Biochemist: The target is a Microbacterium protein annotated "polyketide cyclase / dehydrase and lipid transport": MSEPSADPPVGIPVDSGAGGDDGVAIRVARSGGIAGMTRRWSVQPSGGEAAHWIVLVEQCPWDEKVPRDTGADRYSWRIEVRIRRERHEQVIPEEHLLGPWRALVDAVQEADAGTTRI

The starting binder is a nanobody, numbered sequentially along its chain: QVQLQESGGGLVQAGGSLRLSCAASGNTGSVNVMGWYRQAPGKEREFVAAISVSGYTKYADSVKGRFTISRDNAKNTVYLQMNSLKPEDTAVYYCASGPMSYWGQGTQVTVSS

Folding the sequences together gives this model.
Amino acid sequence: MSEPSADPPVGIPVDSGAGGDDGVAIRVARSGGIAGMTRRWSVQPSGGEAAHWIVLVEQCPWDEKVPRDTGADRYSWRIEVRIRRERHEQVIPEEHLLGPWRALVDAVQEADAGTTRI
Amino acid sequence: QVQLQESGGGLVQAGGSLRLSCAASGNTGSVNVMGWYRQAPGKEREFVAAISVSGYTKYADSVKGRFTISRDNAKNTVYLQMNSLKPEDTAVYYCASGPMSYWGQGTQVTVSS
Repeated sequence: MSEPSADPPVGIPVDSGAGGDDGVAIRVARSGGIAGMTRRWSVQPSGGEAAHWIVLVEQCPWDEKVPRDTGADRYSWRIEVRIRRERHEQVIPEEHLLGPWRALVDAVQEADAGTTRI
Repeated sequence: QVQLQESGGGLVQAGGSLRLSCAASGNTGSVNVMGWYRQAPGKEREFVAAISVSGYTKYADSVKGRFTISRDNAKNTVYLQMNSLKPEDTAVYYCASGPMSYWGQGTQVTVSS
């Protein structure tokens, strides 16, 4: 049993169907740490909100190699992005979650909290 | 709490230029992406341009080559230099800060032919 959580990847049915895929979907998962648990956040902005998210995603260096540093107590971050038909995925060790990666993750976490309070 | 204040709108003839400013105030430590959207009468609000704290920029296709977005991080202010203005650029321009939480009140840009 490697996954500690059964949380659904999307708590709200925000999949507006396959028609024209006009949105952005970003999922962030943090795994590991002392408890070995996985925490997930997501955002599916639509309409005019998507452009700011696209900037956050596009400023990230998706093609750069990320050093693999593993510690027993460290978190690892998985970031998955879908923009229309394009998909990006990267796994970032906690110590490398910096700059544009930190900005993207922070934004997703903040937006996910705000969605639950609407 | 972040407040956004736009300025610089006005009436200008086609082919002219305007420079919009948007100053952010309040708890700006979490502000990263700032940008501009516009809404013409009877139309949906559309993206114009955005810039991140690190200087990454994105433009709508309709304004590329004519508009330039820039920012002064020390002042928490972004600017939109609009050149070669066309009547179809007429709209209320809104400043917005990401992640999508804050919007200004808007500034009118009117381009006469």

Structural biologist: All structures and binding changes here are computational predictions, not observations.

Biochemist: In the binder's CDR2, Tyr56 packs against target Val55, Glu58 and Gln59 and hydrogen-bonds to Glu58. Binder Lys58 touches target Ile54 and Val55 and forms a salt bridge with Glu58. What happens to affinity with Y56F and K58H?

Structural biologist: Predicted affinity falls, and no reliable pose emerges. Phenylalanine lacks the hydroxyl and histidine is mostly uncharged, so both polar links to Glu58 probably suffer.

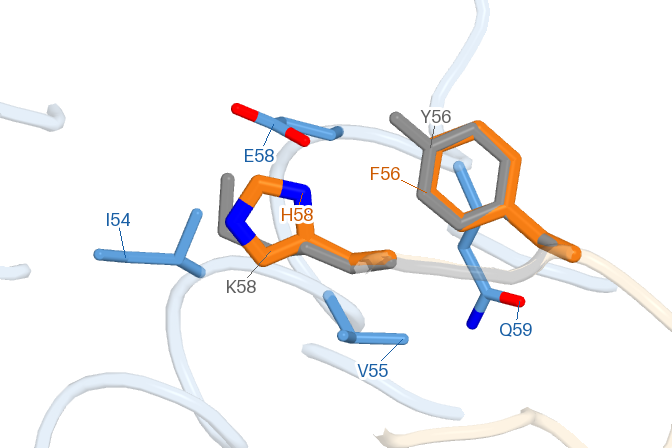
Y56F and K58H overlaid on the earlier pose, with old side chains gray, new ones orange, and target Ile54, Val55, Glu58 and Gln59 blue. Throughout, dashed lines are the polar contacts of just the one model drawn; the text follows the consensus of the predictions, so the two can differ.

Biochemist: Binder Ser52, also in CDR2, hydrogen-bonds to target Gln59. Does binding drop with S52M?

Structural biologist: Yes, predicted binding drops sharply, leaving the placement uncertain. Methionine loses the hydroxyl and may be too long here.

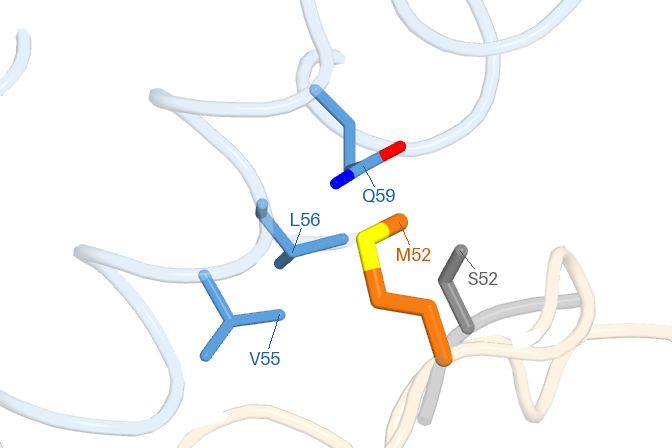
S52M beside target Val55, Leu56 and Gln59.

Biochemist: Binder Ser54 shares Ser52's partner, target Gln59. Do S52Y, S54N and K58P, which also replaces the salt-bridging lysine, make the binder stick better?

Structural biologist: No, modelled binding is far worse, with no dependable pose. Tyrosine may crowd the site, while proline removes a charge and constrains the backbone.

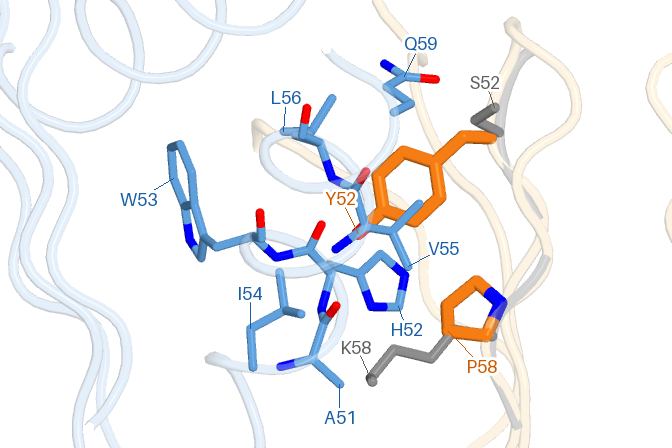
S52Y and K58P overlaid on the earlier pose, near target Ile54, Val55 and Gln59.

Biochemist: Would a variant with S52W, Y56F and K58S, changing residues bonded to target Gln59 and Glu58, outcompete the starting design?

Structural biologist: No, it is predicted to lose badly. Its contacts are unresolved, but added bulk and the removal of polar partners are plausible causes.

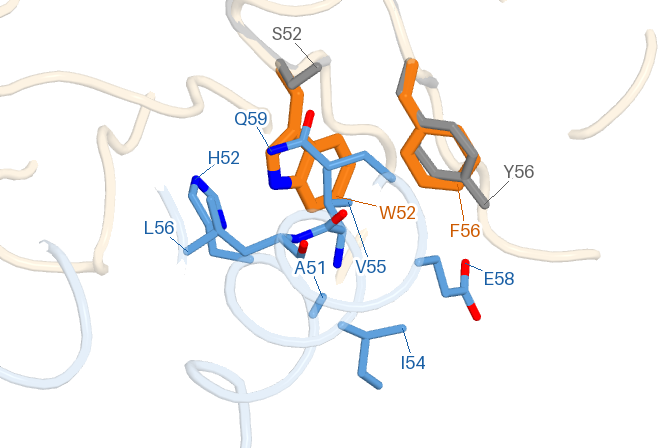
S52W and Y56F overlaid on the earlier pose, near target Val55, Glu58 and Gln59.

Biochemist: Can I order S52T without losing binding, given that serine's bond to target Gln59?

Structural biologist: Yes, binding is expected to improve, and this becomes the current lead. Thr52 keeps the hydrogen bond and also packs against Gln59, probably because it adds a methyl while retaining the hydroxyl.

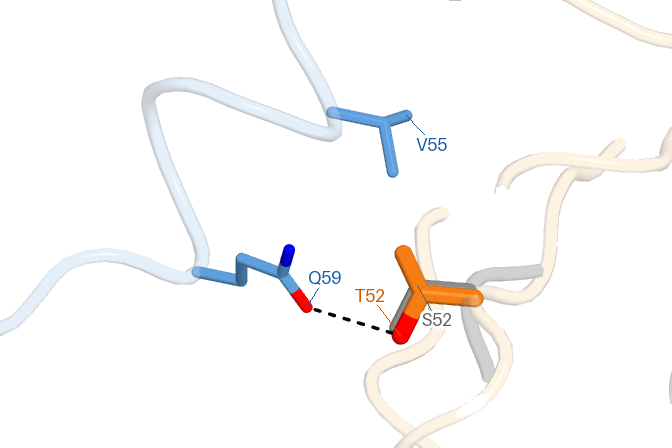
S52T beside target Val55 and Gln59.

Biochemist: Besides Thr52 on target Gln59, the binder has CDR1 Ser30 grazing target Glu110 and CDR3 Ala96 grazing target His52. What consequence do S30H, T52N and A96H have?

Structural biologist: Computed binding becomes much weaker, with no trustworthy pose. All three side chains grow, so crowding is possible, but none can be singled out.

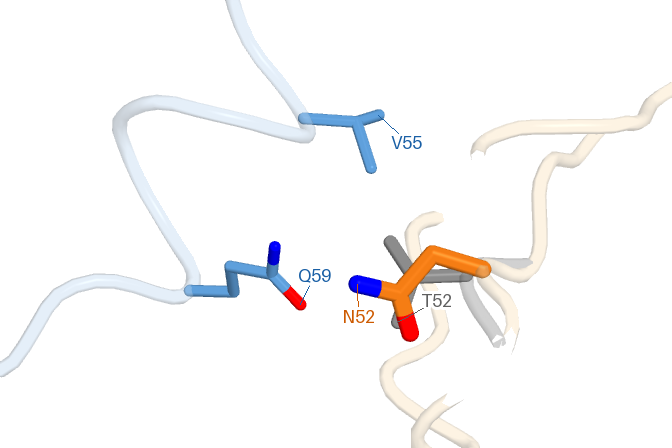
T52N overlaid on the earlier pose, near target Val55 and Gln59.

Biochemist: Binder Tyr56 still lies against target Val55, Glu58 and Gln59. What does Y56D do to affinity?

Structural biologist: Predicted affinity falls steeply, and the docking is uncertain. Aspartate gives up the ring's packing surface and probably repels Glu58.

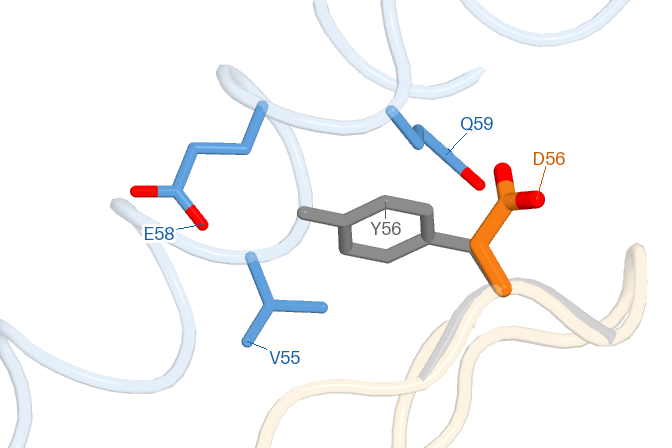
Y56D overlaid on the earlier pose, near target Val55, Glu58 and Gln59.

Biochemist: Binder Lys58 contacts target Val55 and Glu58, while CDR3 Gly98 hardly reaches target His52. Judge K58R with G98V: does binding drop?

Structural biologist: No, predicted binding climbs, and both join the current lead. Arg58 keeps the salt bridge and packs against target Ile54, Val55 and Glu58, while Val98 meets target His52 and Trp53. The pose shifts: binder Gly35 bonds to His52 through its backbone, binder Phe47 touches that histidine, and binder Tyr37 packs against target Gly48. Broader packing probably helps, though this variant cannot separate the substitutions.

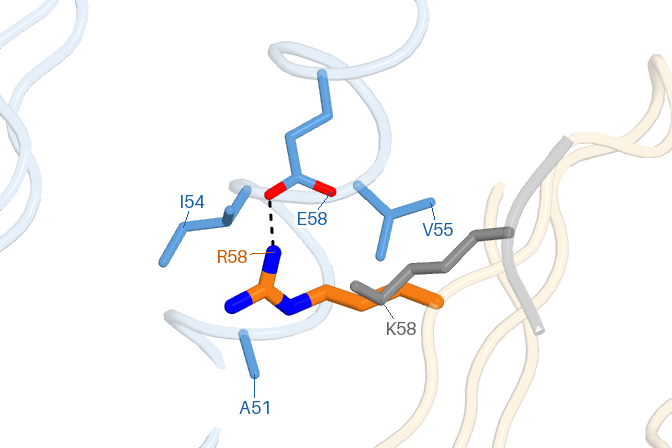
K58R beside target Ala51, Ile54, Val55 and Glu58.

Biochemist: CDR1 Asn32 only brushes target Leu56 and Ala103. Does N32K make the binder stick better?

Structural biologist: No, modelled binding stays roughly where it was. Lys32 rests against Leu56, apparently to little benefit, so the current lead stands.

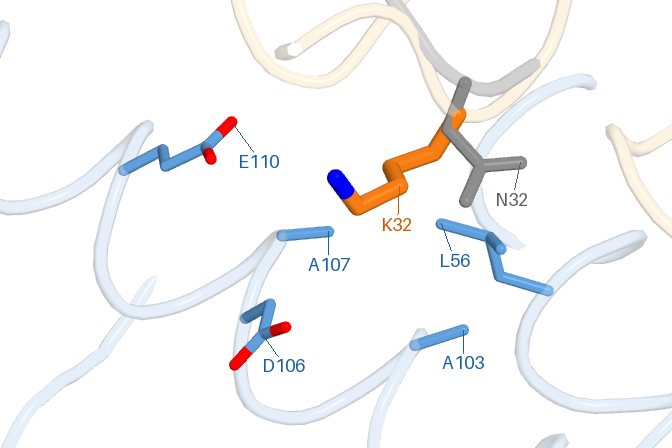
N32K near target Leu56, Ala103 and Asp106.

Biochemist: CDR1 Val33 touches target His52 and Leu56, binder Arg58 pairs with target Glu58, and binder Val98 covers target His52 and Trp53. Would V33S, R58Y and V98A together outcompete the current lead?

Structural biologist: No, the variant is expected to lose heavily and cannot be placed reliably. Shrinking both valines and removing the charge probably undermines both packing and the salt bridge.

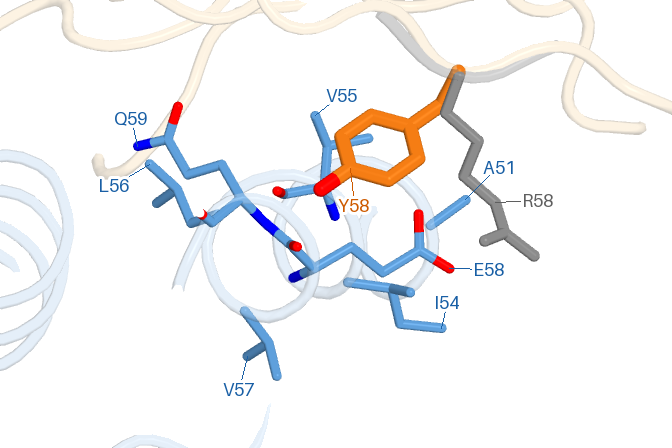
R58Y overlaid on the earlier pose, near target Ile54, Val55 and Glu58.

Biochemist: Binder Ser30 just skims target Glu110. Can I safely order S30G?

Structural biologist: Yes, predicted binding holds about steady, though the substitution is not kept. Glycine also skims Glu110, suggesting this side chain matters little. Binder Arg58 loses target Ile54 without evident cost.

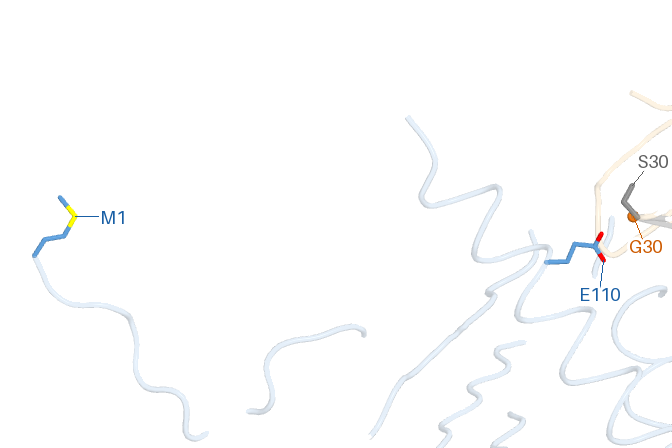
S30G near target Met1 and Glu110.

Biochemist: Neighboring binder Gly29 is similarly marginal to target Glu110. What follows from G29S?

Structural biologist: Computed binding is essentially unchanged, and the current lead stays. Serine remains at the fringe, probably too distant to help, and binder Arg58 again leaves target Ile54.

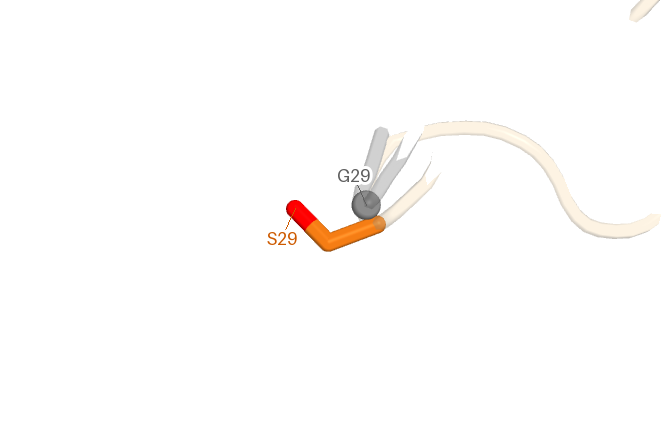
G29S, with no target residue close enough to draw.

Biochemist: CDR3 Tyr102 has no consistent target contact. What happens to affinity with Y102M?

Structural biologist: Predicted affinity falls sharply. Methionine makes no lasting contact either. Binder Pro99 loses target Trp53 and binder Arg58 loses target Ile54, while binder Asn32 gains target Leu56. These changes hardly explain so large a drop; perhaps the tyrosine supports the loop's shape.

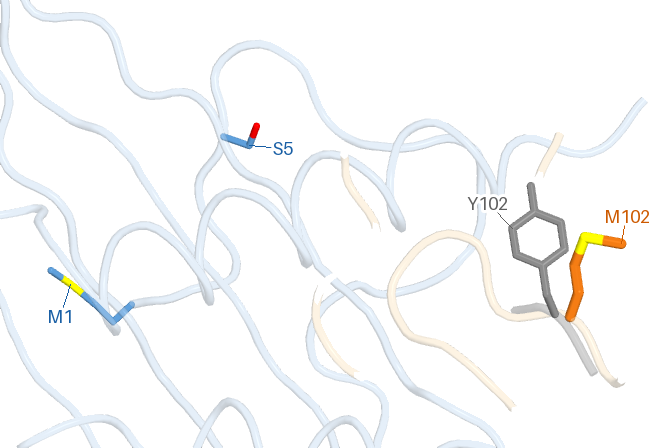
Y102M near target Met1 and Ser5.

Biochemist: Binder Arg58 spans target Ile54, Val55 and Glu58, and binder Val98 sits on target His52 and Trp53. Does binding drop with R58A and V98L?

Structural biologist: Yes, predicted binding drops greatly, without a convincing pose. Alanine cannot form the salt bridge, and leucine may fit poorly where valine sits.

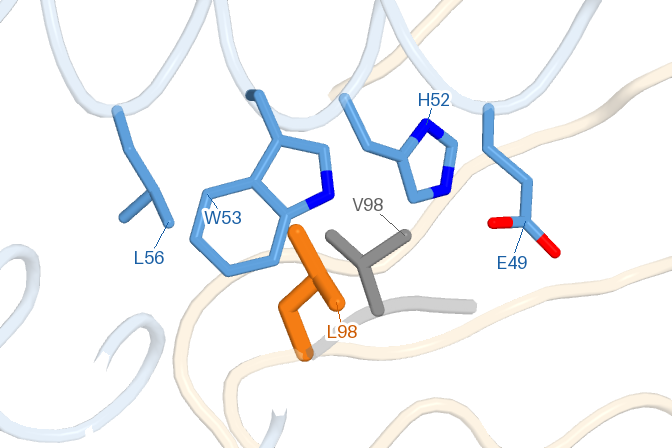
V98L beside target Glu49, His52, Trp53 and Leu56.

Biochemist: Do V33T and R58I, at the contacts with target His52 and Leu56 and with target Glu58 respectively, make the binder stick better?

Structural biologist: No, modelled binding is much worse and the arrangement unclear. Threonine brings polarity to a packing contact and isoleucine lacks the charge; either could hurt.

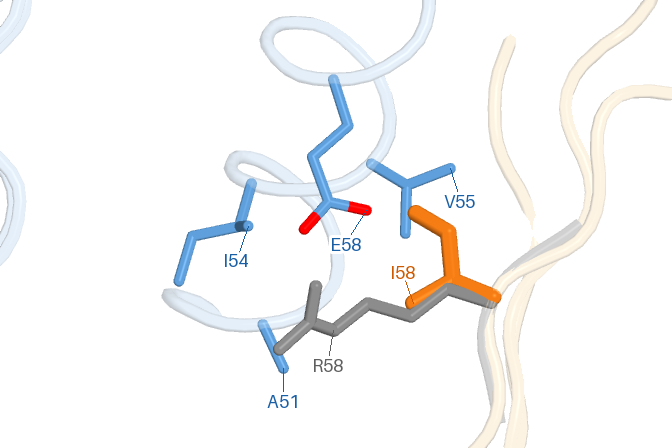
R58I overlaid on the earlier pose, near target Ile54, Val55 and Glu58.

Biochemist: Binder Asn32 grazes target Leu56 and Ala103, CDR2 Val53 has no regular partner, and binder Ala96 bonds through its backbone to target His52. Would N32K, V53T and A96S outcompete the current lead?

Structural biologist: Yes, the variant is predicted to win, and all three carry forward. Lys32 packs against Leu56 and Ala103, Thr53 still lacks a partner, and Ser96 adds a side-chain hydrogen bond to His52. Binder Tyr37 and Tyr56 lose their hydrogen bonds to target His52 and Glu58, respectively. Since N32K alone looks neutral, Ser96 is a plausible contributor, but its effect is not isolated.

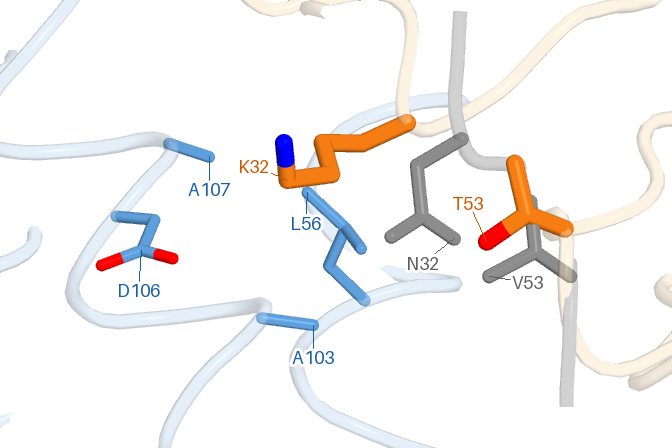
N32K and V53T with target Leu56, Ala103, Asp106 and Ala107.

Biochemist: Binder Thr52 and Tyr56 now both pack against target Val55 and Gln59. Can I order T52H with Y56A without worry?

Structural biologist: No, binding is expected to drop severely, and no firm pose appears. Histidine may be too bulky for the threonine's place, while alanine removes the aromatic surface.

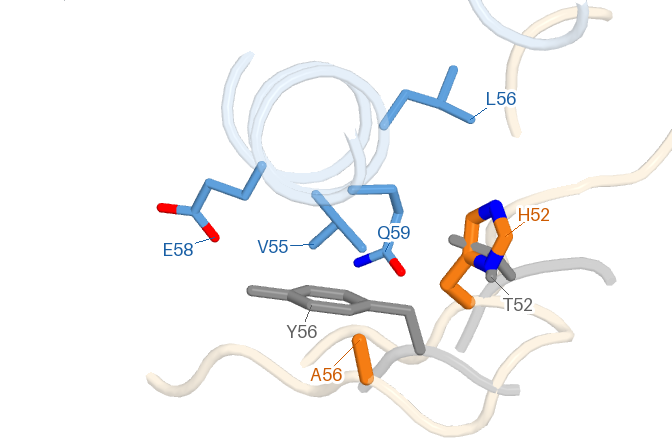
T52H and Y56A near target Val55, Glu58 and Gln59.

Biochemist: What consequence does V98G have, undoing the binder's valine on target His52 and Trp53?

Structural biologist: Computed binding becomes far weaker. Glycine scarcely reaches His52 and the pose shifts. Binder Gly35 loses its bond to His52, and binder Tyr37 its packing on target Gly48 and His52, although binder Ser101 gains target Glu49. This single substitution suggests that Val98 helps seat the wider interface.

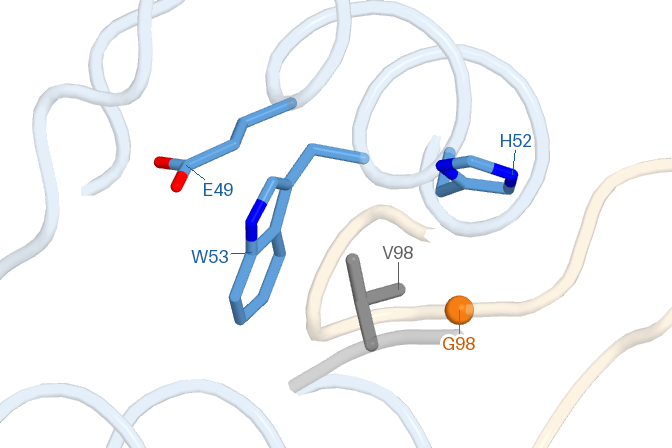
V98G beside target Glu49, His52 and Trp53.

Biochemist: Binder Val33 touches target His52, Val55 and Leu56, and CDR2 Ala50 touches the same histidine. What happens to affinity with V33L and A50G?

Structural biologist: Predicted affinity falls. Leu33 keeps those partners, but Gly50 loses its contact. Binder Gly35, Thr52 and Arg58 lose links to target His52, Val55 and Ile54, respectively. Looser seating apparently outweighs a new salt bridge from binder Lys32 to target Asp106 and a restored bond from binder Tyr56 to target Glu58.

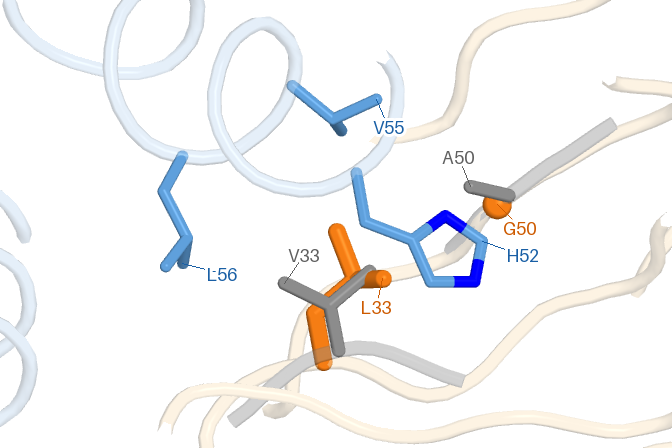
V33L and A50G near target His52, Val55 and Leu56.

Biochemist: Which design is best overall?

Structural biologist: The one carrying N32K, S52T, V53T, K58R, A96S and G98V. It has a confidently modelled interface and is predicted to bind far better than the start: QVQLQESGGGLVQAGGSLRLSCAASGNTGSVKVMGWYRQAPGKEREFVAAITTSGYTRYADSVKGRFTISRDNAKNTVYLQMNSLKPEDTAVYYCSSVPMSYWGQGTQVTVSS

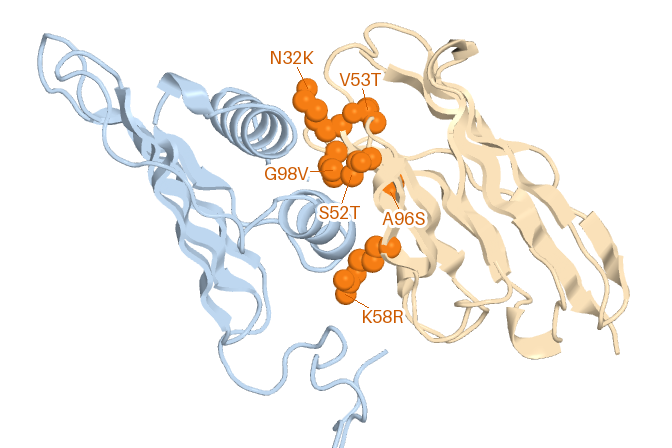
The final complex, with the target pale blue, the binder pale orange and side chains that differ from the start as orange spheres.

Biochemist: What does this target want from a binder?

Structural biologist: The predictions favor close packing along the target helix from Ala51 to Gln59. Around target His52, they favor binder valines at 33 and 98, small Ala50 and Ser96, and the framework aromatics Tyr37 and Phe47. Target Gln59 suits small hydroxyl side chains at binder positions 52 and 54, especially Thr52. Target Val55 and Glu58 suit binder Tyr56 and a long, positive side chain at binder position 58.

Single substitutions give the clearest support for binder Thr52, Tyr56, Val98 and Tyr102, the last despite having no steady contact. The predictions disfavor bulk at binder position 52, aspartate at 56, glycine at 98 and methionine at 102. Every variant lacking the positive charge at 58 is also predicted to bind worse, though each carries other substitutions too.